Designing a minibinder against a ubiquinone biosynthesis O-methyltransferase

The site on this ubiquinone biosynthesis O-methyltransferase from Bacteroidales posed a mixed chemical problem. Its helices and loops presented aromatic and aliphatic side chains bordered by lysine and arginine, so a binder had to cover an oily surface while accommodating positive charge. All structures and outcomes here were computed by a model, and none was measured experimentally.

Target sequence: MNDFCYVGAETLEIMAGAEKYNAYLERLVLKYIESGKSGNITVLDIGAGIGTFAKKISAKGYQVHCIEPDLQQSEQIKELGLLVDTSIENIDNNSVDFIYSLNVLEHIENDEEIFKVWTGKLKQGGSILIYVPAFNVLYSSFDKSVGHFRRYRKSRLIEIFKEAGLHIEEVRYADTIGFFVSLLYKWINKGNGKINKNSLKFYDKYLFPFNRLFDFLFSKYIGKNVFAVGKRI

Starting binder: SSSSSSSLRRRIWRRFRRRFERLLRSGSSRTRGAFRRLLRLYDRKIDSDGDVGDEDAEARARAFADFFRAMLEGDPNFLFDFLRLLR

A model of the two together, with the target as the first chain:
Amino acid sequence: MNDFCYVGAETLEIMAGAEKYNAYLERLVLKYIESGKSGNITVLDIGAGIGTFAKKISAKGYQVHCIEPDLQQSEQIKELGLLVDTSIENIDNNSVDFIYSLNVLEHIENDEEIFKVWTGKLKQGGSILIYVPAFNVLYSSFDKSVGHFRRYRKSRLIEIFKEAGLHIEEVRYADTIGFFVSLLYKWINKGNGKINKNSLKFYDKYLFPFNRLFDFLFSKYIGKNVFAVGKRI
Amino acid sequence: SSSSSSSLRRRIWRRFRRRFERLLRSGSSRTRGAFRRLLRLYDRKIDSDGDVGDEDAEARARAFADFFRAMLEGDPNFLFDFLRLLR
């Protein structure tokens, strides 16, 4: 059952533009790496996985240092030619200009405590971007199967950032289309006969062309994900 | 920073809502009721320009979900008719 749900979700992300999703995240991260100084910007990718995203950021001219506890994945990062450590403890405090962490914090039970450790690595004036799943209404057996402790709202990220002493630059929901796609998968997998794969085909064919209008109207208030950017002063 | 953007969003939302409400008159009562709940939560935020507490954020997300579900289950051609209307 979980395998069907997982496979279905990835199929729709491929159809809805997995390349668009990855491009969006890349633009988002690059936007907030901004600096009047380009070269010598040190960037930390926490939870880098196999390193393909970090390699894309590095290709833009930034010095990307990956944190990945999984030894096989960290070896793959080394094979890409990127600097990697398996523990955040190996990063000096006050040493990094920018941190990003994509789909990681939701896997950590004590999210406030670990977030303070991460922000301790920032230089004064450095920034951190966190991107995580949003809203309890979207929580399903899929979240449990992949080890998510929670989904977030803006208020929770604001609380975490303020408790770490950061100045908040931005907090927004993202991926309005993903919000509705996630609902479809949740409802189909729950066995509701009135919501079926014809509904998915209808959504893909007829709603998707209006994606930008829906994002413009609703992304302030709903999304599959939520992100926050904060600055250490 | 977003005062003019907020005004534009409000104008576009009002046009969208008017067209959508006209179409809803032929929809099911369930879909109309779910849309009215969504309107209360959405318009309240726009009109205040202030922050309606984030504790309402989950209620807004659930209102969007309820509306989406009602539309899919009760009004099978509704979205198709709405998309024609937008052309």

The binder had 87 residues; every residue numbered above 87 here belongs to the target. Initially, binder helices 1 and 2 lay against the target's Phe216, Leu217, Phe218 and Tyr221. Helix 3 ran from Arg153 to Trp187, and helix 4 met Phe202, Tyr206 and Phe210. Each round made replacements in the running best and was compared with it.

1. Ala57→Asn/Arg60→Leu/Leu79→Val ranked better and became the running best. In helix 3, Ala57 had only grazed the target, whereas Asn57 packed against Tyr221 and hydrogen-bonded to its backbone. Leu60, like the arginine before it, made only slight contact, and position 79 in helix 4 moved from Leu207 to Phe202. The new hydrogen bond may have helped, but no replacement was tested alone.

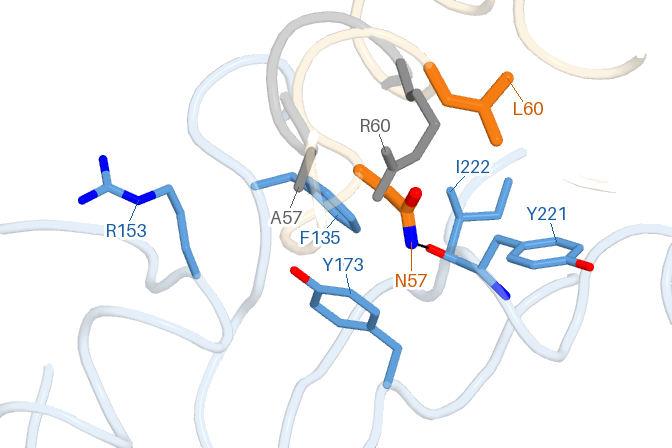
Ala57→Asn/Arg60→Leu near Phe135, Arg153, Tyr173, Tyr221 and Ile222, with old side chains gray, new ones orange and target residues blue. Throughout, dashed lines are the polar contacts of just the one model drawn; the text counts only contacts that most of the models share.

2. With Lys45→Ala/Leu86→Phe/Arg87→Phe, predicted binding was far weaker, and the set was discarded. Ala45 in helix 2 kept the contact with Tyr221. Near the binder's C-terminus, Leu86 had packed against Phe210 and Phe214, but Phe86 merely brushed Phe210 and Leu213, although Phe87 settled against Phe210. Binder Asp56 also lost its salt bridge to Arg153. Adding aromatic rings had not ensured a better fit.

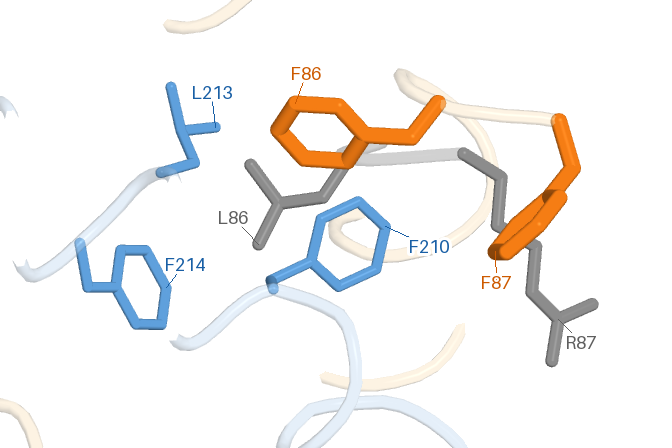
Leu86→Phe/Arg87→Phe beside the target's Phe210, Leu213 and Phe214.

3. Glu58→Gln ranked far worse and was dropped. This helix 3 glutamate only lightly touched Phe135, Asn136, Val137 and Arg153, yet without it the model could not place the binder confidently. Glutamine has nearly the same shape but no charge, which suggested that attraction to Arg153, a salt bridge partner in the starting design, mattered.

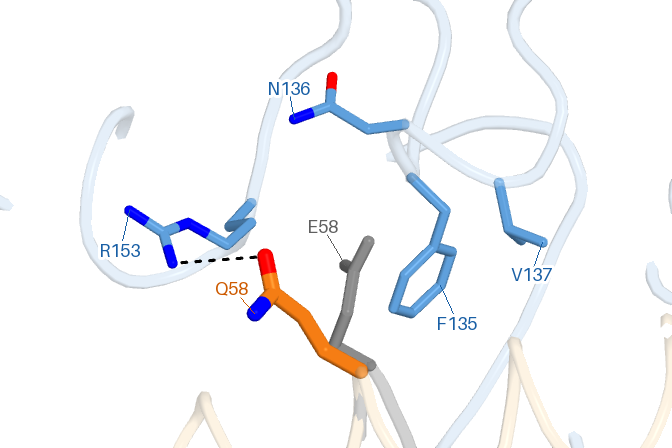
Glu58→Gln with the target's Phe135, Asn136, Val137 and Arg153.

4. Asn57→Glu/Glu58→Leu/Leu83→Phe came out far behind in the prediction and was not kept. Glu57 gave up the backbone hydrogen bond to Tyr221 but formed salt bridges with Arg153 and Lys154, while Leu58 scarcely reached Arg153. The binder shifted, and position 83 in helix 4 left Tyr206 and Phe210 for Ile177. Losing Glu58 was a plausible cause, with a neighboring acid apparently no substitute.

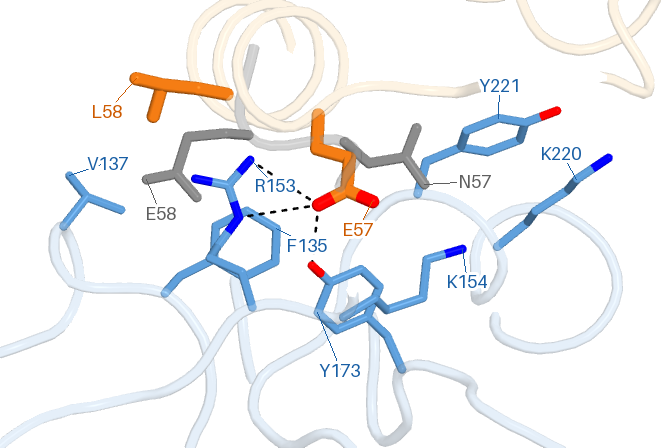
Asn57→Glu/Glu58→Leu near the target's Phe135, Arg153, Lys154, Tyr173 and Tyr221.

5. Glu58→Met also ranked far worse and was rejected. The glutamate's light contacts again gave way to an uncertain binding position. Neither a polar amide nor a flexible nonpolar chain had replaced it successfully, strengthening the inference that the carboxylate was needed.

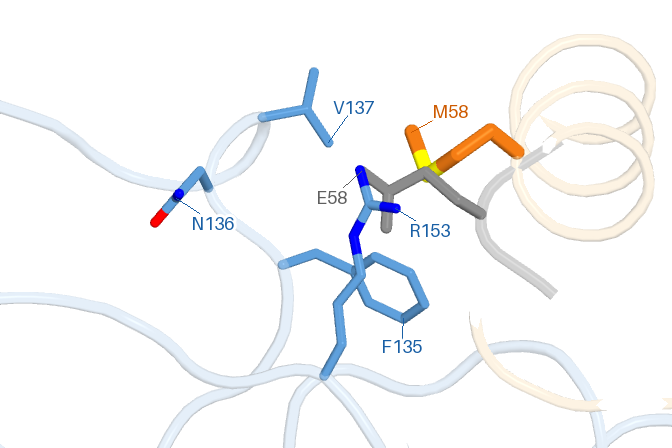
Glu58→Met with the target's Phe135, Asn136, Val137 and Arg153.

6. Glu55→Tyr left predicted binding about the same, so the running best stood. The glutamate in helix 3 had just reached Lys154, whereas the tyrosine lay against Lys154 and Ile158. The added packing may have offset the lost charge, or neither may have mattered much.

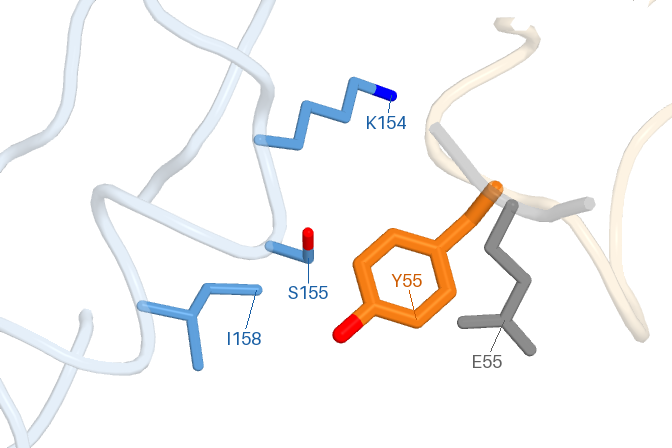
Glu55→Tyr beside the target's Lys154, Ser155 and Ile158.

7. Lys45→Ala/Arg62→Glu/Phe80→Ile made predicted binding much weaker and was set aside. Ala45 still met Tyr221, and Glu62 in helix 3 packed against Val137, which the arginine had only skimmed. In helix 4, Phe80 had rested on Tyr206, but Ile80 found no lasting partner. That lost aromatic contact could have contributed, as could the loss of Asp56's salt bridge to Arg153.

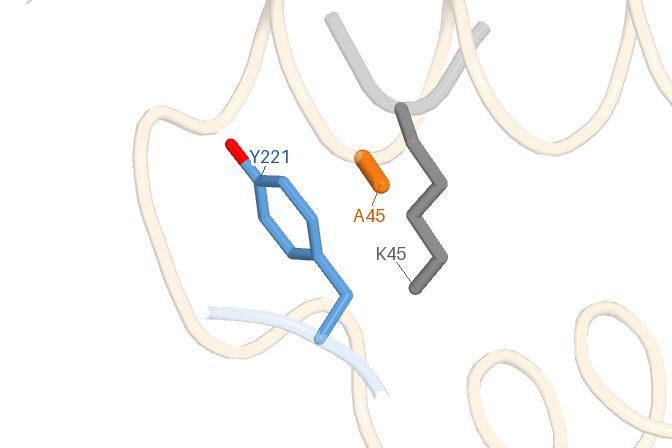
Lys45→Ala beside the target's Tyr221.

8. Ala65→Pro fell far behind in the prediction and was discarded. The alanine had packed against Val137, and the proline variant had no reliable placement. Proline lacks the backbone NH needed for helical hydrogen bonding, so it probably distorted helix 3.

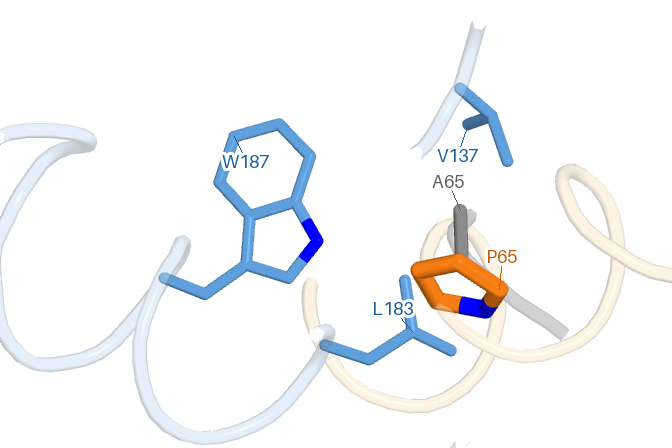
Ala65→Pro laid onto the earlier design's pose, with the target's Val137, Leu183 and Trp187.

9. Leu83→Phe, on its own, ranked better and was carried forward. The leucine had contacted Tyr206 and Phe210; the phenylalanine kept both and also reached Phe202 and Phe214. A broad, flat ring apparently filled this aromatic cluster more fully. The same replacement had been part of round 4, where its companions had presumably masked any benefit.

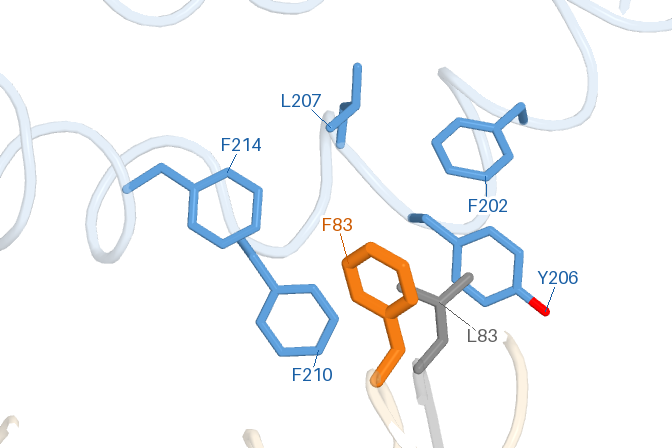
Leu83→Phe among the target's Phe202, Tyr206, Leu207, Phe210 and Phe214.

10. Ala65→Asp came out about level in the prediction and was not adopted. The aspartate kept alanine's contacts with Val137 and Leu183, adding a salt bridge to Lys186 and a hydrogen bond to Trp187. The cost of taking a carboxylate partly out of water may have canceled these gains, and binder Asp49 also lost a salt bridge to Lys220.

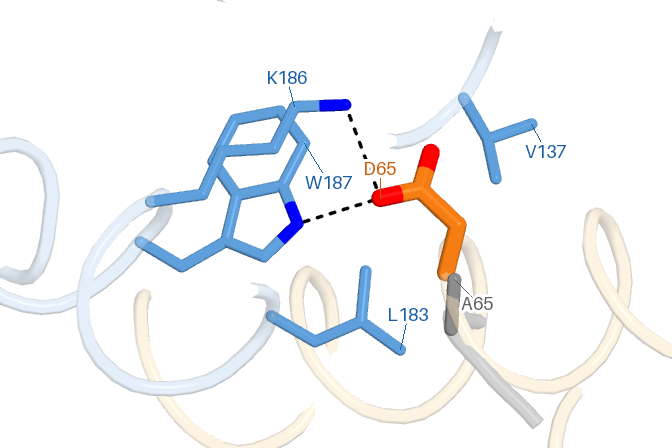
Ala65→Asp with the target's Val137, Leu183, Lys186 and Trp187.

11. Ile12→Leu/Val52→Thr/Phe68→Met ranked worse, leaving the running best unchanged. Leu12 in helix 1 retained Phe216 and added Leu213, while loop position 52 had no consistent contact before or after. In helix 3, Phe68 had packed against Phe180, Leu183, Phe202 and Leu207. Met68 kept only Phe180, meeting Trp187 and Phe210 as the binder shifted. The missing ring was a suspect, though this round did not isolate it.

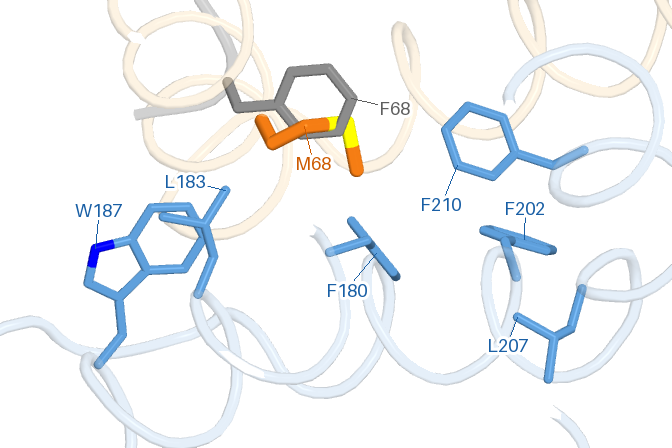
Phe68→Met among the target's Phe180, Leu183, Trp187, Phe202, Leu207 and Phe210.

12. Lys45→Val/Arg62→Asp/Ala65→Asp gave stronger predicted binding and became the running best. Val45 stayed against Tyr221, Asp62 touched Val137 as faintly as arginine had, and Asp65 again engaged Lys186 and Trp187. Binder Asp54 took over Asp56's salt bridge to Arg153. Since Asp65 alone had made little difference, the gain seemingly required at least one companion. A more negative binder may have suited the site's basic border, although the similar charge changes in round 7 had not sufficed.

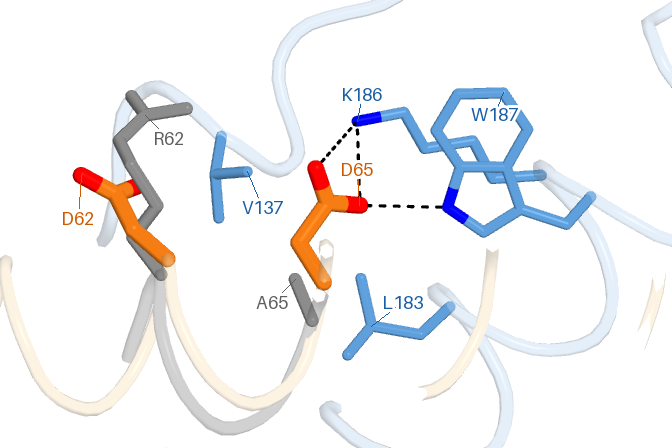
Ala65→Asp/Arg62→Asp near the target's Val137, Leu183, Lys186 and Trp187.

13. Arg87→Gln ranked about the same and was not retained. The binder's terminal arginine had leaned on Phe210, whereas glutamine made no persistent contact. That interaction, at a probably mobile chain end, appeared dispensable.

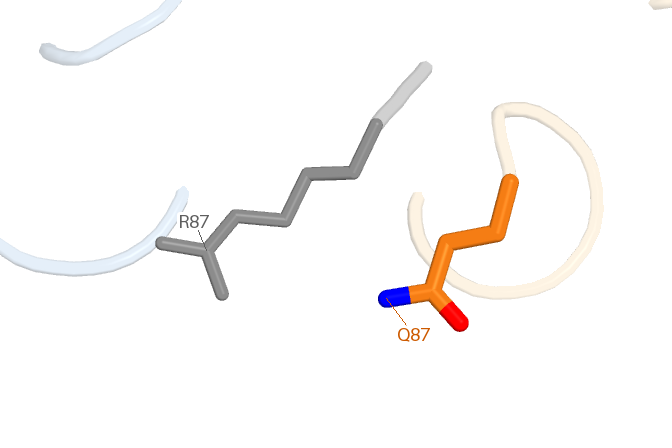
Arg87→Gln with the old binder laid onto the new pose and no target residue close enough to draw.

14. Phe68→Met alone weakened predicted binding and was dropped. Phenylalanine had packed against Phe180, Leu183 and Leu184; methionine kept the leucines but exchanged Phe180 for Trp187. Together with round 11, this suggested that a rigid ring fitted the hydrophobic patch better than a slimmer, flexible chain.

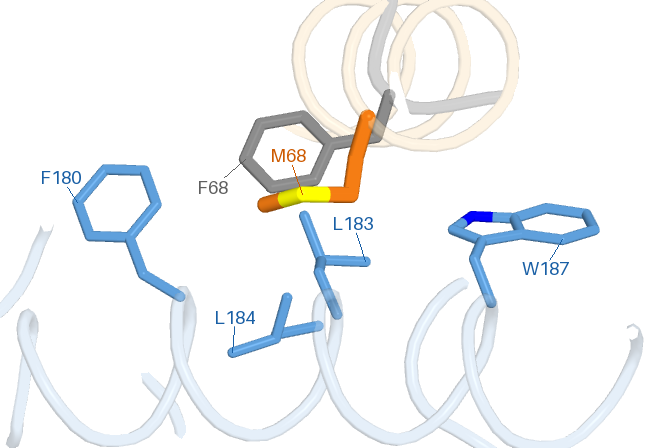
Phe68→Met among the target's Phe180, Leu183, Leu184 and Trp187.

15. Leu39→Ala came out ahead in the prediction and was kept. Neither side chain at this helix 2 position held a contact with the target, so direct interactions did not explain the gain. Binder Ile12 gained Leu213 and Leu217, and Trp13 moved from Leu217 to Phe218, perhaps because the binder's helices had repacked.

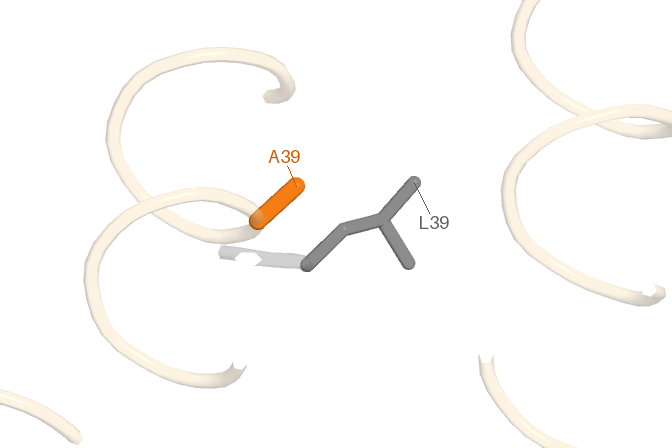
Leu39→Ala, with no target residue close enough to draw.

16. Leu8→Met/Glu58→Arg/Leu86→Arg ranked worse and was rejected. Met8 in helix 1 kept the contact with Phe216, and position 86 moved from Phe214 to Phe210. Glu58 had by then regained its salt bridge to Arg153, and Arg58 put a like charge there instead. Repulsion was a likely contributor, consistent with the earlier losses at this position, though the other replacements may have shared responsibility.

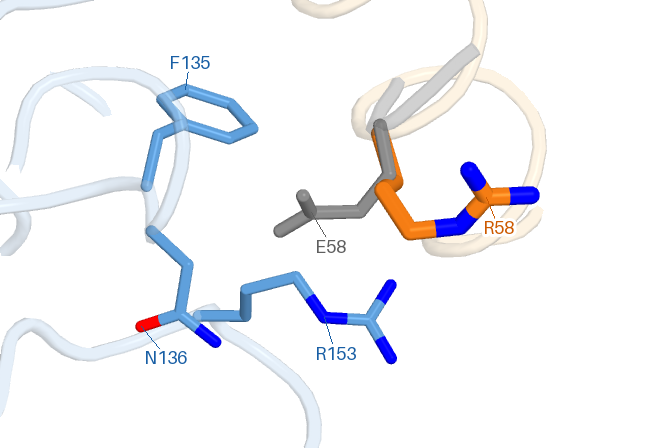
Glu58→Arg beside the target's Phe135, Asn136 and Arg153.

The best design overall came from round 15. It carried Leu39→Ala/Lys45→Val/Ala57→Asn/Arg60→Leu/Arg62→Asp/Ala65→Asp/Leu79→Val/Leu83→Phe, ranked far better than the start, and had a confidently predicted interface.

Final binder: SSSSSSSLRRRIWRRFRRRFERLLRSGSSRTRGAFRRLARLYDRVIDSDGDVGDEDNEALADAFDDFFRAMLEGDPNFVFDFFRLLR

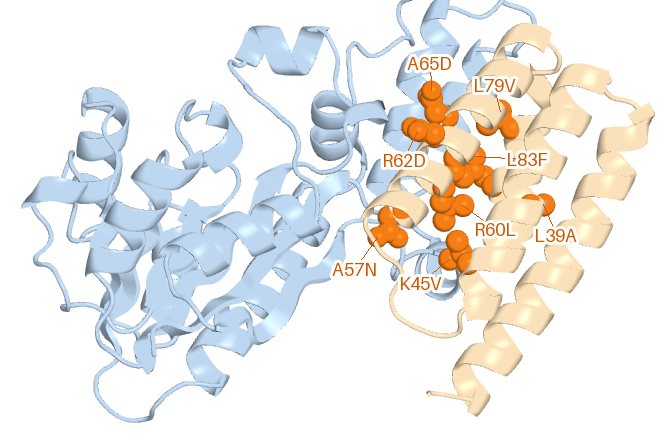
The whole final complex, with the target pale blue, the binder pale orange and side chains that differ from the start as orange spheres.

The predictions favored a hydrophobic core with acids facing the target's basic border. The clearest preferences on the binder were for glutamate at 58, near Arg153, and phenylalanine at 68 and 83, which both finally packed against Phe180. Binder Phe64 and Phe80 extended that aromatic face, while Leu8, Ile12, Trp13, Tyr42 and Val45 covered the target's Phe216 to Tyr221 stretch. Polar pairings joined Asp54 to Arg153, Asn57 to Tyr173, and Asp65 to Lys186 and Trp187, although none was shown to help by itself. Alanine was preferred to leucine at 39, away from the interface, and positions 55 and 87 tolerated the replacements tried. The predictions argued against removing or reversing the charge at 58, putting proline at 65, or trading the ring at 68 for methionine.